Reshaping a minibinder against a Selenomonas DUF1659 protein

The surface this binder covers has a helix lined with hydrophobic side chains, a neighbouring strand with exposed backbone, and loops at either end, with charged residues around the rim. It belongs to a DUF1659 domain-containing protein from Selenomonas sp., and the binder is a helical minibinder of 91 residues. All structures and effects on binding here are a model's estimates, and none has been measured.

Target sequence: MVVIPQRSRADDDRAALLRYKGGFIMEAKKEDKTCALKLKCVKGQTESGRDVYTMLTFSHVNPEVADGDMFEVAGLIGRLQEMTVADVVRADSASLVAE

Starting binder: GKYKELFKEMFNLEGYSDLVDEFFDFFFDFRKKLKKDVSEETKKKIKKTKTKLVKKMRKKLVDSDPEFVEMFKQIFGQLFEKVLEELEKEQ

Co-folded model of the target and the binder:
């Protein structure tokens, strides 16, 4: 096993220090991406006035959708129902595989 | 509007655009009617229209890919449940 040399902070900028004949440097990529939109909605309040939350989850989102477009669609969905949307969450998942 | 088209792109629903538009028309009409004092007769009409829309959706989806049917139910089923809850809260 070839050990990649560790040096001072100058080494943090040197990709060339990772060069190794024989090729143990591997690149990874994402595969099998999935995406969901999750809305954290205020369902009601406790007697003390604390918000009670519920999640609306919408699976099968196109993983390539831009965050801004997703946020606009979340706004549309929020207008179709009465609960206040307290939080908009994007959930992405992927496998990591060698190239 | 623009947001409806983004919704269809985001969930890959362009092939069912007319059905999606009918779904949105129902929900926005429902929201408008709930802002007024709504008679019991009007509440019955809303529930009847929702039932007819659901039957139409089921007929349209009968020959569809099971994966698409599940996705469609997940997306719109949650919203239909909220409509029913809101109608029950008003009385």
């Amino acid at each position: 096993m070839v050990v990649i040399p560790q040096r001072s902070r100058a080494d943090d900028d040197r990709a060339a220090l990772l060069r190794y004949k024989g090729g143990f440097i591997m690149e990874a990529k994402k595969e099998d991406k999935t995406c969901a939109l999750k809305l954290k909605c205020v369902k009601g309040q406790t007697e003390s006035g604390r918000d009670v939350y519920t999640m609306l989850t919408f699976s099968h989102v196109n993983p390539e959708v831009a965050d801004g477009d997703m946020f606009e669609v979340a706004g549309l969905i929020g207008r179709l129902q009465e609960m206040t949307v307290a939080d908009v969450v994007r959930a992405d998942s992927a496998s990591l595989v060698a190239e | 509007g623009k947001y409806k088209e983004l919704f269809k792109e985001m969930f890959n629903l362009e092939g069912y655009s007319d059905l999606v538009d009918e779904f949105f028309d129902f929900f926005f009409d429902f929201r408008k009617k709930l802002k007024k004092d709504v008679s019991e007769e009007t509440k019955k009409k809303i529930k009847k229209t929702k039932t007819k829309l659901v039957k139409k959706m089921r007929k349209k989806l009968v020959d569809s890919d099971p994966e698409f049917v599940e996705m469609f139910k997940q997306i719109f089923g949650q919203l239909f449940e909220k409509v029913l809850e809101e109608l029950e809260k008003e009385q």

Each design makes one or more swaps in the parent sequence, meaning the best binder so far, and is compared with it.

1. The binder's Phe24, in helix 2, rests against the target's Leu76 and Leu80. Does F24Y gain or lose predicted affinity? It loses a great deal, and the model can no longer place the binder reliably. Tyrosine adds only a hydroxyl, but that group probably finds neither room nor a hydrogen-bond partner among the leucines.

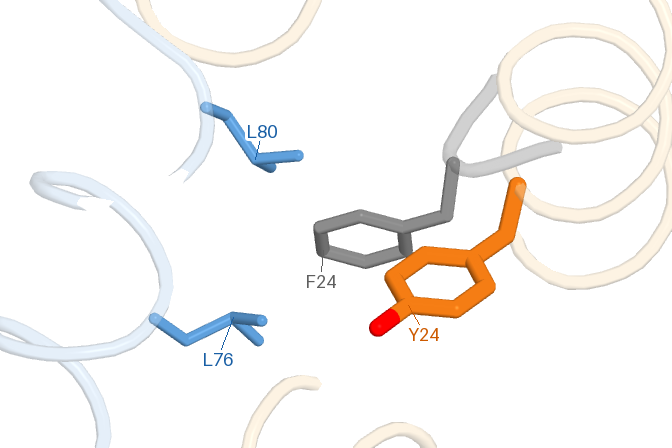
F24Y beside the target's Leu76 and Leu80, with the old side chain gray, the new one orange and target residues blue. The close-ups each come from a single predicted structure, whose polar contacts are dashed; the discussion ignores those that don't recur across predictions.

2. F24Q/M71Q changes the same leucine-facing phenylalanine along with the binder's Met71, which lies in helix 4 against the target's His60. Is it predicted to be affinity-enhancing, affinity-reducing or neutral? Affinity-reducing. Gln71 stays against His60 and hydrogen-bonds to its backbone, but Gln24 only grazes Leu76, and the salt bridge from binder Lys89 to target Glu82 disappears. Poorer cover of the leucines is a likely cause, though the swaps are not tested separately.

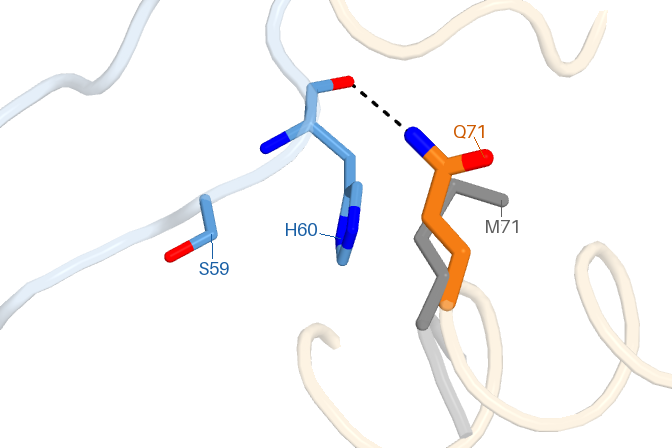
M71Q with the target's Ser59 and His60.

3. The binder's Leu6, in helix 1, touches the target's Asp69 and Glu72, while its Arg31, in helix 2, lies along target Leu80, Gln81 and Glu82. Would L6N/R31G hurt how the binder sticks? Yes, it is predicted to hurt badly, and no dependable arrangement emerges. Asparagine offers less nonpolar surface than leucine, and glycine removes a long side chain while tending to loosen a helix. Either could be responsible.

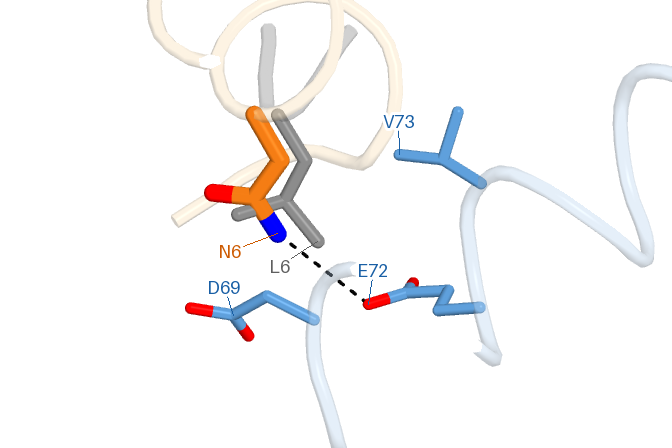
L6N near the target's Asp69, Glu72 and Val73.

4. Glu9, in the binder's helix 1, just brushes the target's Asn62. Is E9V a swap you would regret ordering? Probably, since predicted binding gets worse. Val9 brushes Asn62 just as lightly, and the distant bridge from binder Lys89 to target Glu82 is lost. The local contacts do not explain the drop, although branched valine may suit an exposed helix poorly.

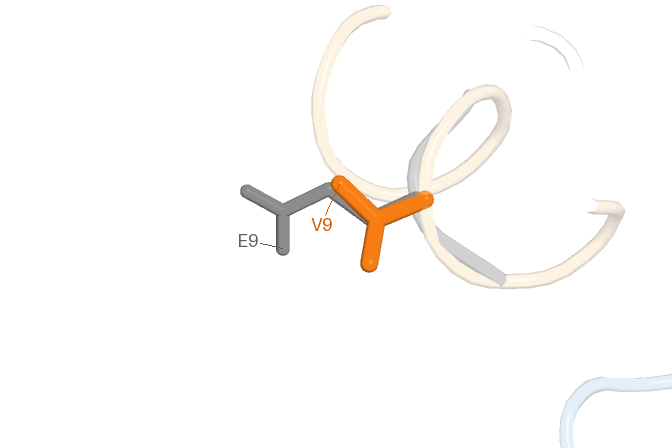
E9V, with no target residue close enough to draw.

5. The binder's Glu90 sits in its C-terminal tail and makes no lasting contact with the target. Would ordering E90M give you a better binder? Yes, according to the prediction. Met90 has no regular partner on the target either, so the contacts leave the gain unexplained. E90M joins the parent sequence.

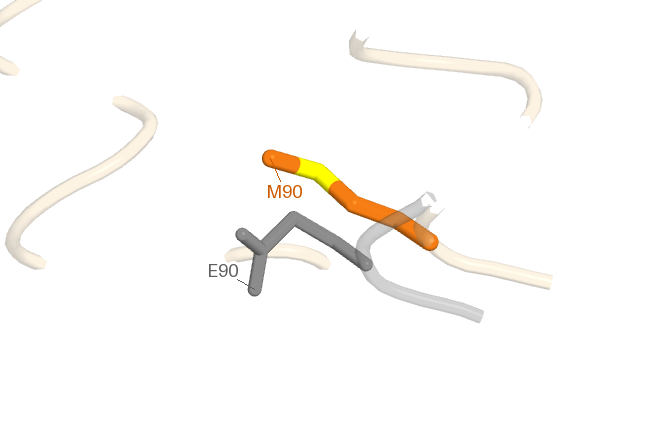
E90M, with no target residue within drawing range.

6. Gln78, in the binder's helix 4, hydrogen-bonds to the backbone of the target's Thr57. Could Q78M cost the binder some grip? Yes, the modelled grip loosens. Met78 leans on target Leu56 and Phe58 but cannot replace that bond. Binder Phe28 also leaves target Leu76, and binder Arg31 leaves target Leu80 and Gln81. The exposed strand backbone seems to need a polar partner.

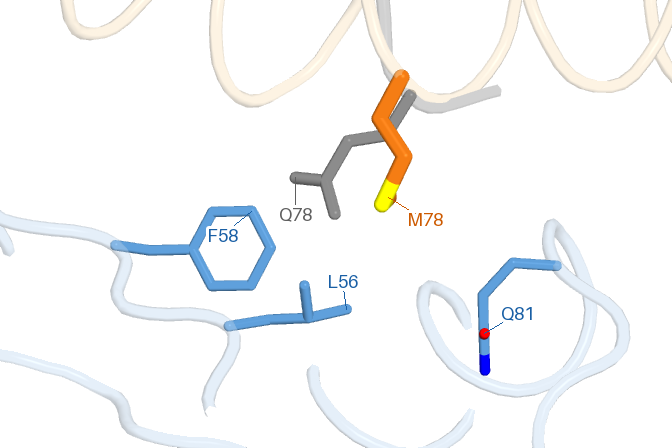
Q78M with the target's Leu56, Phe58 and Gln81, the old binder overlaid on the new pose.

7. The binder's Tyr3, in helix 1, covers the target's Glu72 and Leu76. Its Glu86, in helix 4, touches target Glu82 and bonds to its backbone despite their like charges. Does Y3E/E86N gain or lose affinity? Neither, as predicted affinity is about the same. Glu3 retains Leu76 and forms a salt bridge with target Arg79, but sits near the negative Glu72. Asn86 sheds the repulsion along with the bond, only skimming target Gln81 and Glu82, and binder Arg31 loses both those residues. Gains and losses may cancel, and the parent sequence stands.

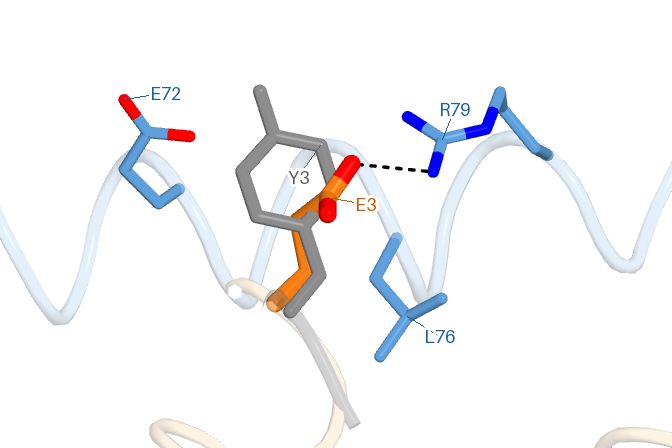
Y3E among the target's Glu72, Leu76 and Arg79.

8. Met10, in the binder's helix 1, nestles among the target's Leu37, Val61, Val65, Met70 and Val73, with a backbone-to-backbone hydrogen bond to Asn62. Binder Gln74, in helix 4, touches target Phe58 and Ser59 and bonds to the backbone of Thr57 and Ser59. Is M10W/Q74Y predicted to enhance affinity, reduce it or leave it alone? It reduces affinity sharply, leaving the binder's placement uncertain. Rigid rings replace flexible side chains at two close-fitting sites, and crowding at either is plausible.

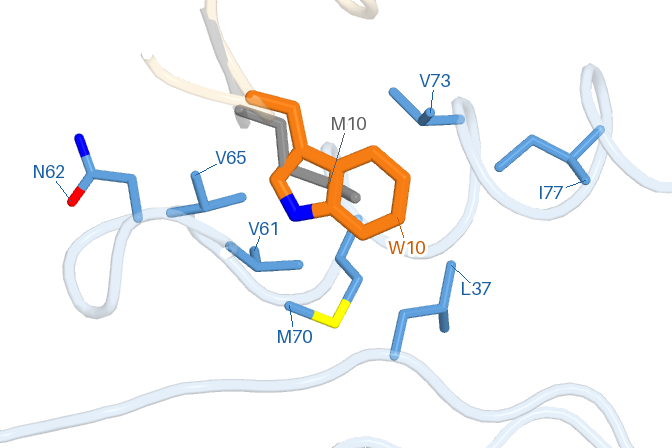
M10W amid the target's Leu37, Val61, Val65, Met70 and Val73.

9. The binder's Phe11, in helix 1, meets the target's Phe58, His60 and Val61, and its Lys82, in helix 4, rests on target Met83. Would F11W/K82Q hurt binding? No, little real effect is predicted. Trp11 keeps the old partners, reaches target Val73 and bonds to the backbone of Ser59, while Gln82 touches target Gln81 and Met83. Binder Met10, however, slips off target Leu37. The larger ring appears to fit at some cost to its neighbour, and the swaps are not kept.

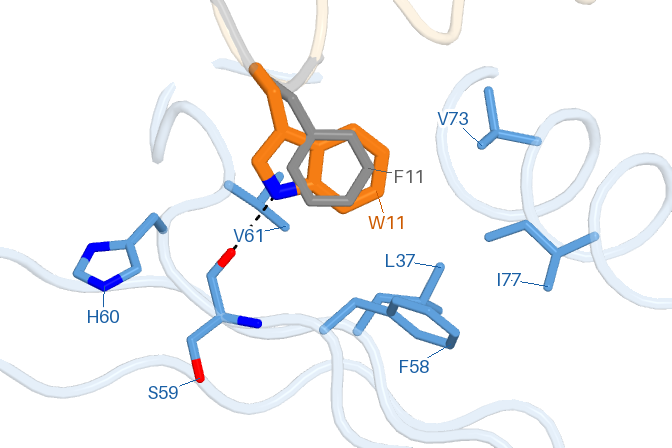
F11W with the target's Phe58, Ser59, His60, Val61 and Val73.

10. F11Y/I75Y alters that same binder phenylalanine, beside target Phe58, His60 and Val61, together with Ile75 in helix 4, which also touches Phe58. Would you regret ordering it? Very likely, because predicted binding is much worse and the model finds no convincing complex. Since a design with tryptophan at 11 holds up, size alone there is an unlikely explanation. A buried hydroxyl at either position, or crowding at 75, is more plausible.

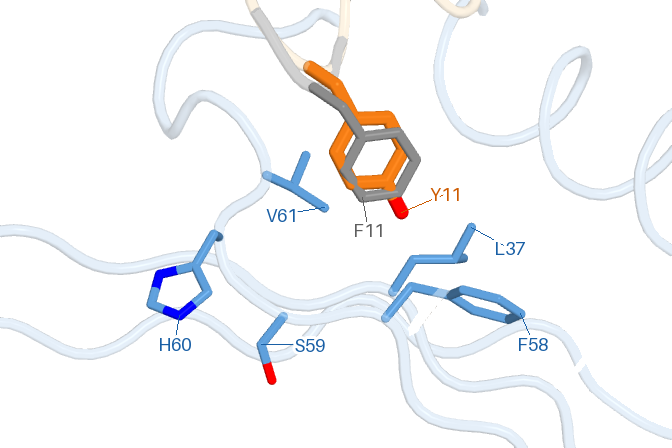
F11Y near the target's Leu37, Phe58, His60 and Val61.

11. The binder's Gln78 bonds to the backbone of target Thr57, and its Lys89, at the end of helix 4, pairs with target Glu82. Would Q78S/K89R give you a better binder? No, the prediction is for a far worse one. Neither new residue holds a contact, and binder Arg31 leaves target Leu80 and Gln81, although binder Leu79 picks up Gln81. Serine is polar but probably too short to reach the strand, and arginine keeps the charge without keeping the bridge. Their shares of the loss are unknown.

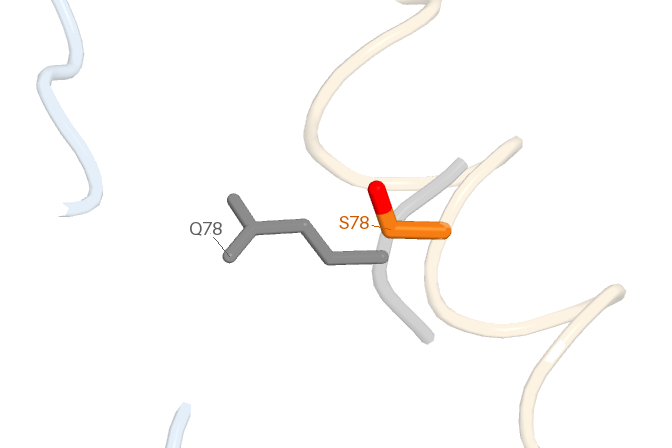
Q78S, the old binder overlaid on the new pose, with no target residue near enough to draw.

12. The binder's Gln74 lies against target Phe58 and Ser59, bonding to the backbone of Thr57 and Ser59. Could Q74Y alone weaken the grip? Yes, the computed grip loosens greatly. Tyr74 lies across all three residues and still bonds to Thr57, but the Ser59 bond is gone. This site seems to prefer a slim polar group that can engage Ser59. The swap could account for the loss in design 8, so M10W cannot be judged from that result.

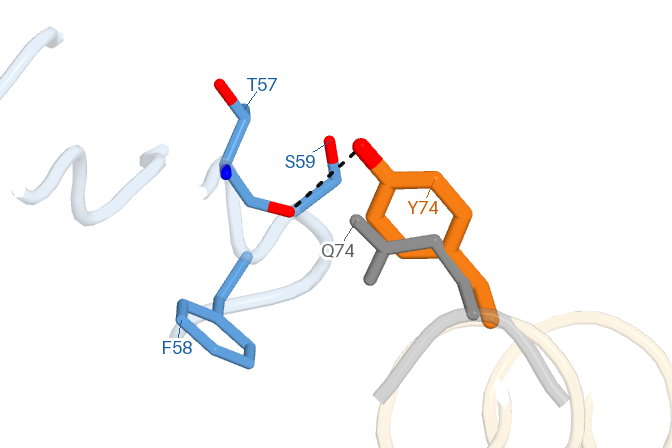
Q74Y against the target's Thr57, Phe58 and Ser59.

13. The binder's Met10 fills the hydrophobic pocket around target Val61, Met70 and Val73, and its Lys89 bridges to target Glu82. Does M10Q/K89P gain or lose predicted affinity? It loses heavily, with no trustworthy placement on the target. Glutamine would bring a polar amide into a greasy pocket, while proline removes the charge and may disrupt the helix end. Both are reasonable suspects.

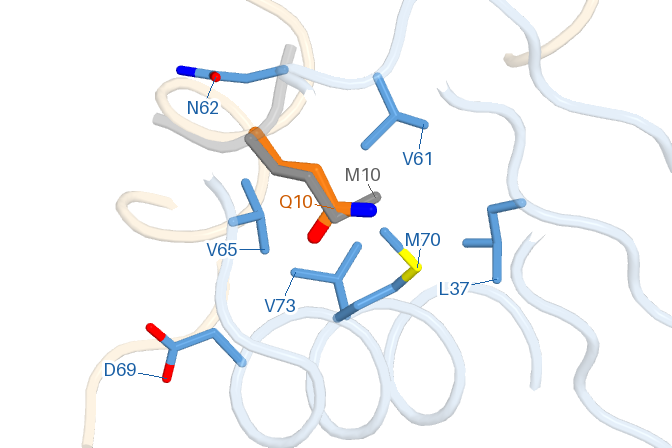
M10Q among the target's Leu37, Val61, Val65, Met70 and Val73.

14. In the parent sequence, Leu6 touches the target's Asp69, and Glu86 lies against the like-charged target Glu82, bonding to its backbone. Is L6Y/E86V expected to be affinity-enhancing, affinity-reducing or neutral? Strongly affinity-reducing. Tyr6 touches target Asp69 and Glu72, and Val86 still touches Glu82, but the backbone bond and binder Lys89's salt bridge vanish. New contacts from binder Arg31 to the backbone of target Arg79, and from binder Gln78 to target Leu56, do not compensate. The lost polar links may matter, though the bulk of Tyr6 cannot be excluded.

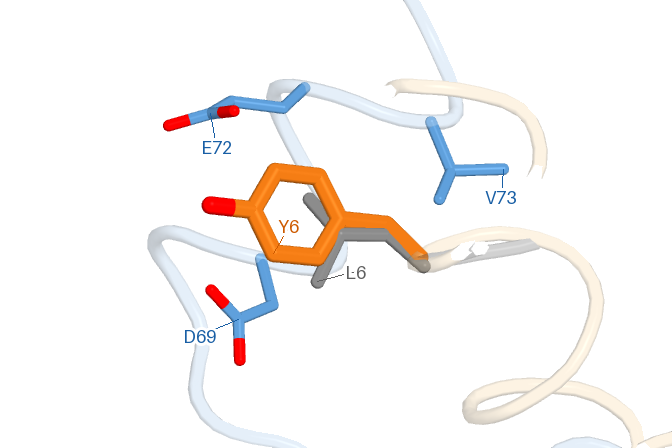
L6Y beside the target's Asp69, Glu72 and Val73.

15. The binder's Glu9 skims target Asn62, and its Gln74 touches target Phe58 and Ser59 while bonding to the backbone of Thr57 and Ser59. Would E9K/Q74E hurt binding? No, it is predicted to help. Lys9 remains at the fringe by Asn62. Glu74 gives up Thr57 but stays on Phe58 and bonds to both the backbone and side chain of Ser59. A carboxylate may suit those donors, and lysine may suit the nearby acidic helix, but neither swap is isolated. Both enter the parent sequence.

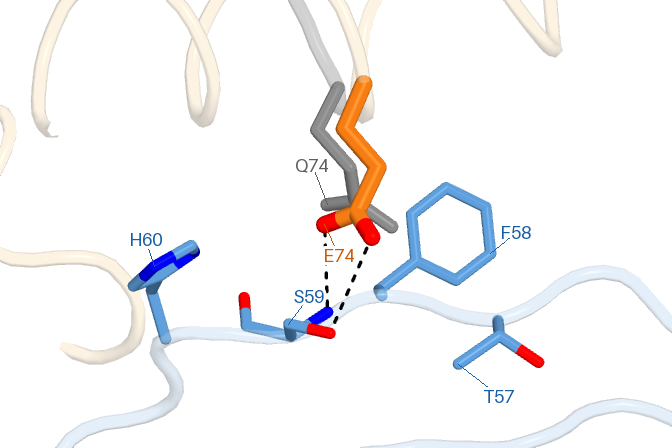
Q74E with the target's Thr57, Phe58, Ser59 and His60.

16. In helix 4, the binder's Val83 has no regular target partner, and its Glu86 lies against the like-charged target Glu82. Is V83A/E86N an order you would regret? Probably, as modelled binding worsens. Ala83's backbone and Asn86 both bond to target Gln81, and binder Arg31 gains a salt bridge with target Glu82. But binder Phe7 leaves target Val73 and Ile77, and binder Tyr3 loses a hydrogen bond to target Glu72. The binder may shift, trading hydrophobic packing for polar contacts at the edge.

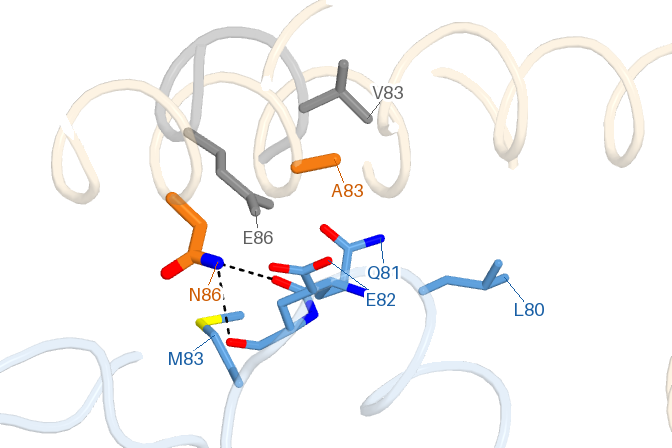
V83A/E86N near the target's Leu80, Gln81, Glu82 and Met83.

17. At the start of helix 1, the binder's Lys2 now has no persistent target contact, while its Tyr3 covers target Glu72 and Leu76 and bonds to Glu72. Would K2R/Y3E give you a better binder? Yes, the model predicts so. Arg2 forms salt bridges with target Asp69 and Glu72, and Glu3 pairs with target Arg79 while staying on Leu76. Binder Leu79 also settles against target Leu80. Arg2 may offset the repulsion between Glu3 and Glu72 seen in design 7, though other residues differ too. Both swaps are kept.

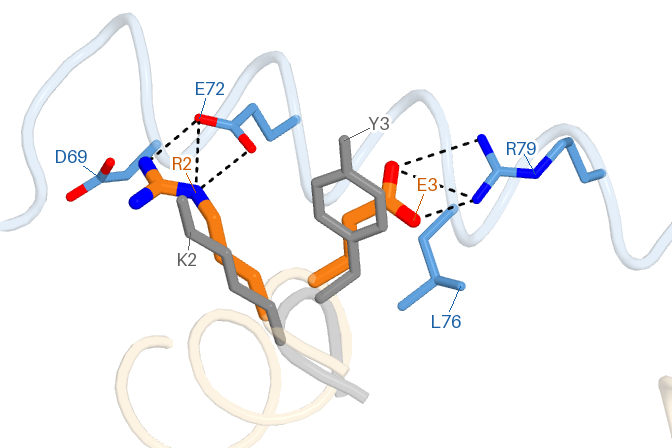
K2R/Y3E with the target's Asp69, Glu72, Leu76 and Arg79.

The best design overall carries K2R/Y3E/E9K/Q74E/E90M. It is predicted to bind far better than the starting binder, with a confidently modelled interface.

Final binder: GREKELFKKMFNLEGYSDLVDEFFDFFFDFRKKLKKDVSEETKKKIKKTKTKLVKKMRKKLVDSDPEFVEMFKEIFGQLFEKVLEELEKMQ

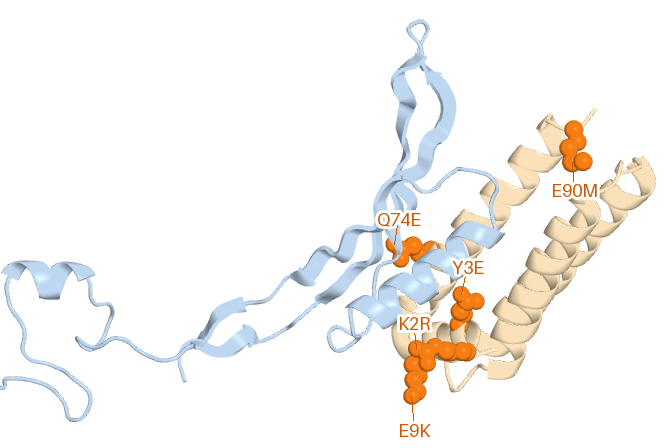
The final complex, target pale blue and binder pale orange, with side chains that differ from the start as orange spheres.

The predictions favor a binder with a hydrophobic centre. Its Met10 fills the target pocket around Val61, Met70 and Val73, and its Phe7 covers target Val73 and Ile77. Binder Phe11 and Ile75 meet target Phe58, while binder Phe24, Phe27 and Phe28 cover the patch formed by target Leu76 and Leu80. Tryptophan appears tolerable at 11, but designs with tyrosine or glutamine elsewhere in this centre fare poorly, though only F24Y is tested alone.

Along the target's strand, the predictions favor slim polar side chains with enough reach: binder Glu74 for target Ser59, and binder Gln78 for the backbone of target Thr57. Avoid tyrosine at 74 and methionine at 78, and be wary of shortening 78.

At the rim, they favor complementary charges, with binder Arg2 facing target Asp69 and Glu72, binder Glu3 facing target Arg79, and binder Lys89 facing target Glu82. Binder Leu6 and Arg31 are best retained, as is Glu86, since no design that removes its apparent charge clash improves. Extra contacts at the edge seem a poor trade if they disturb the hydrophobic centre or the bonds to the strand.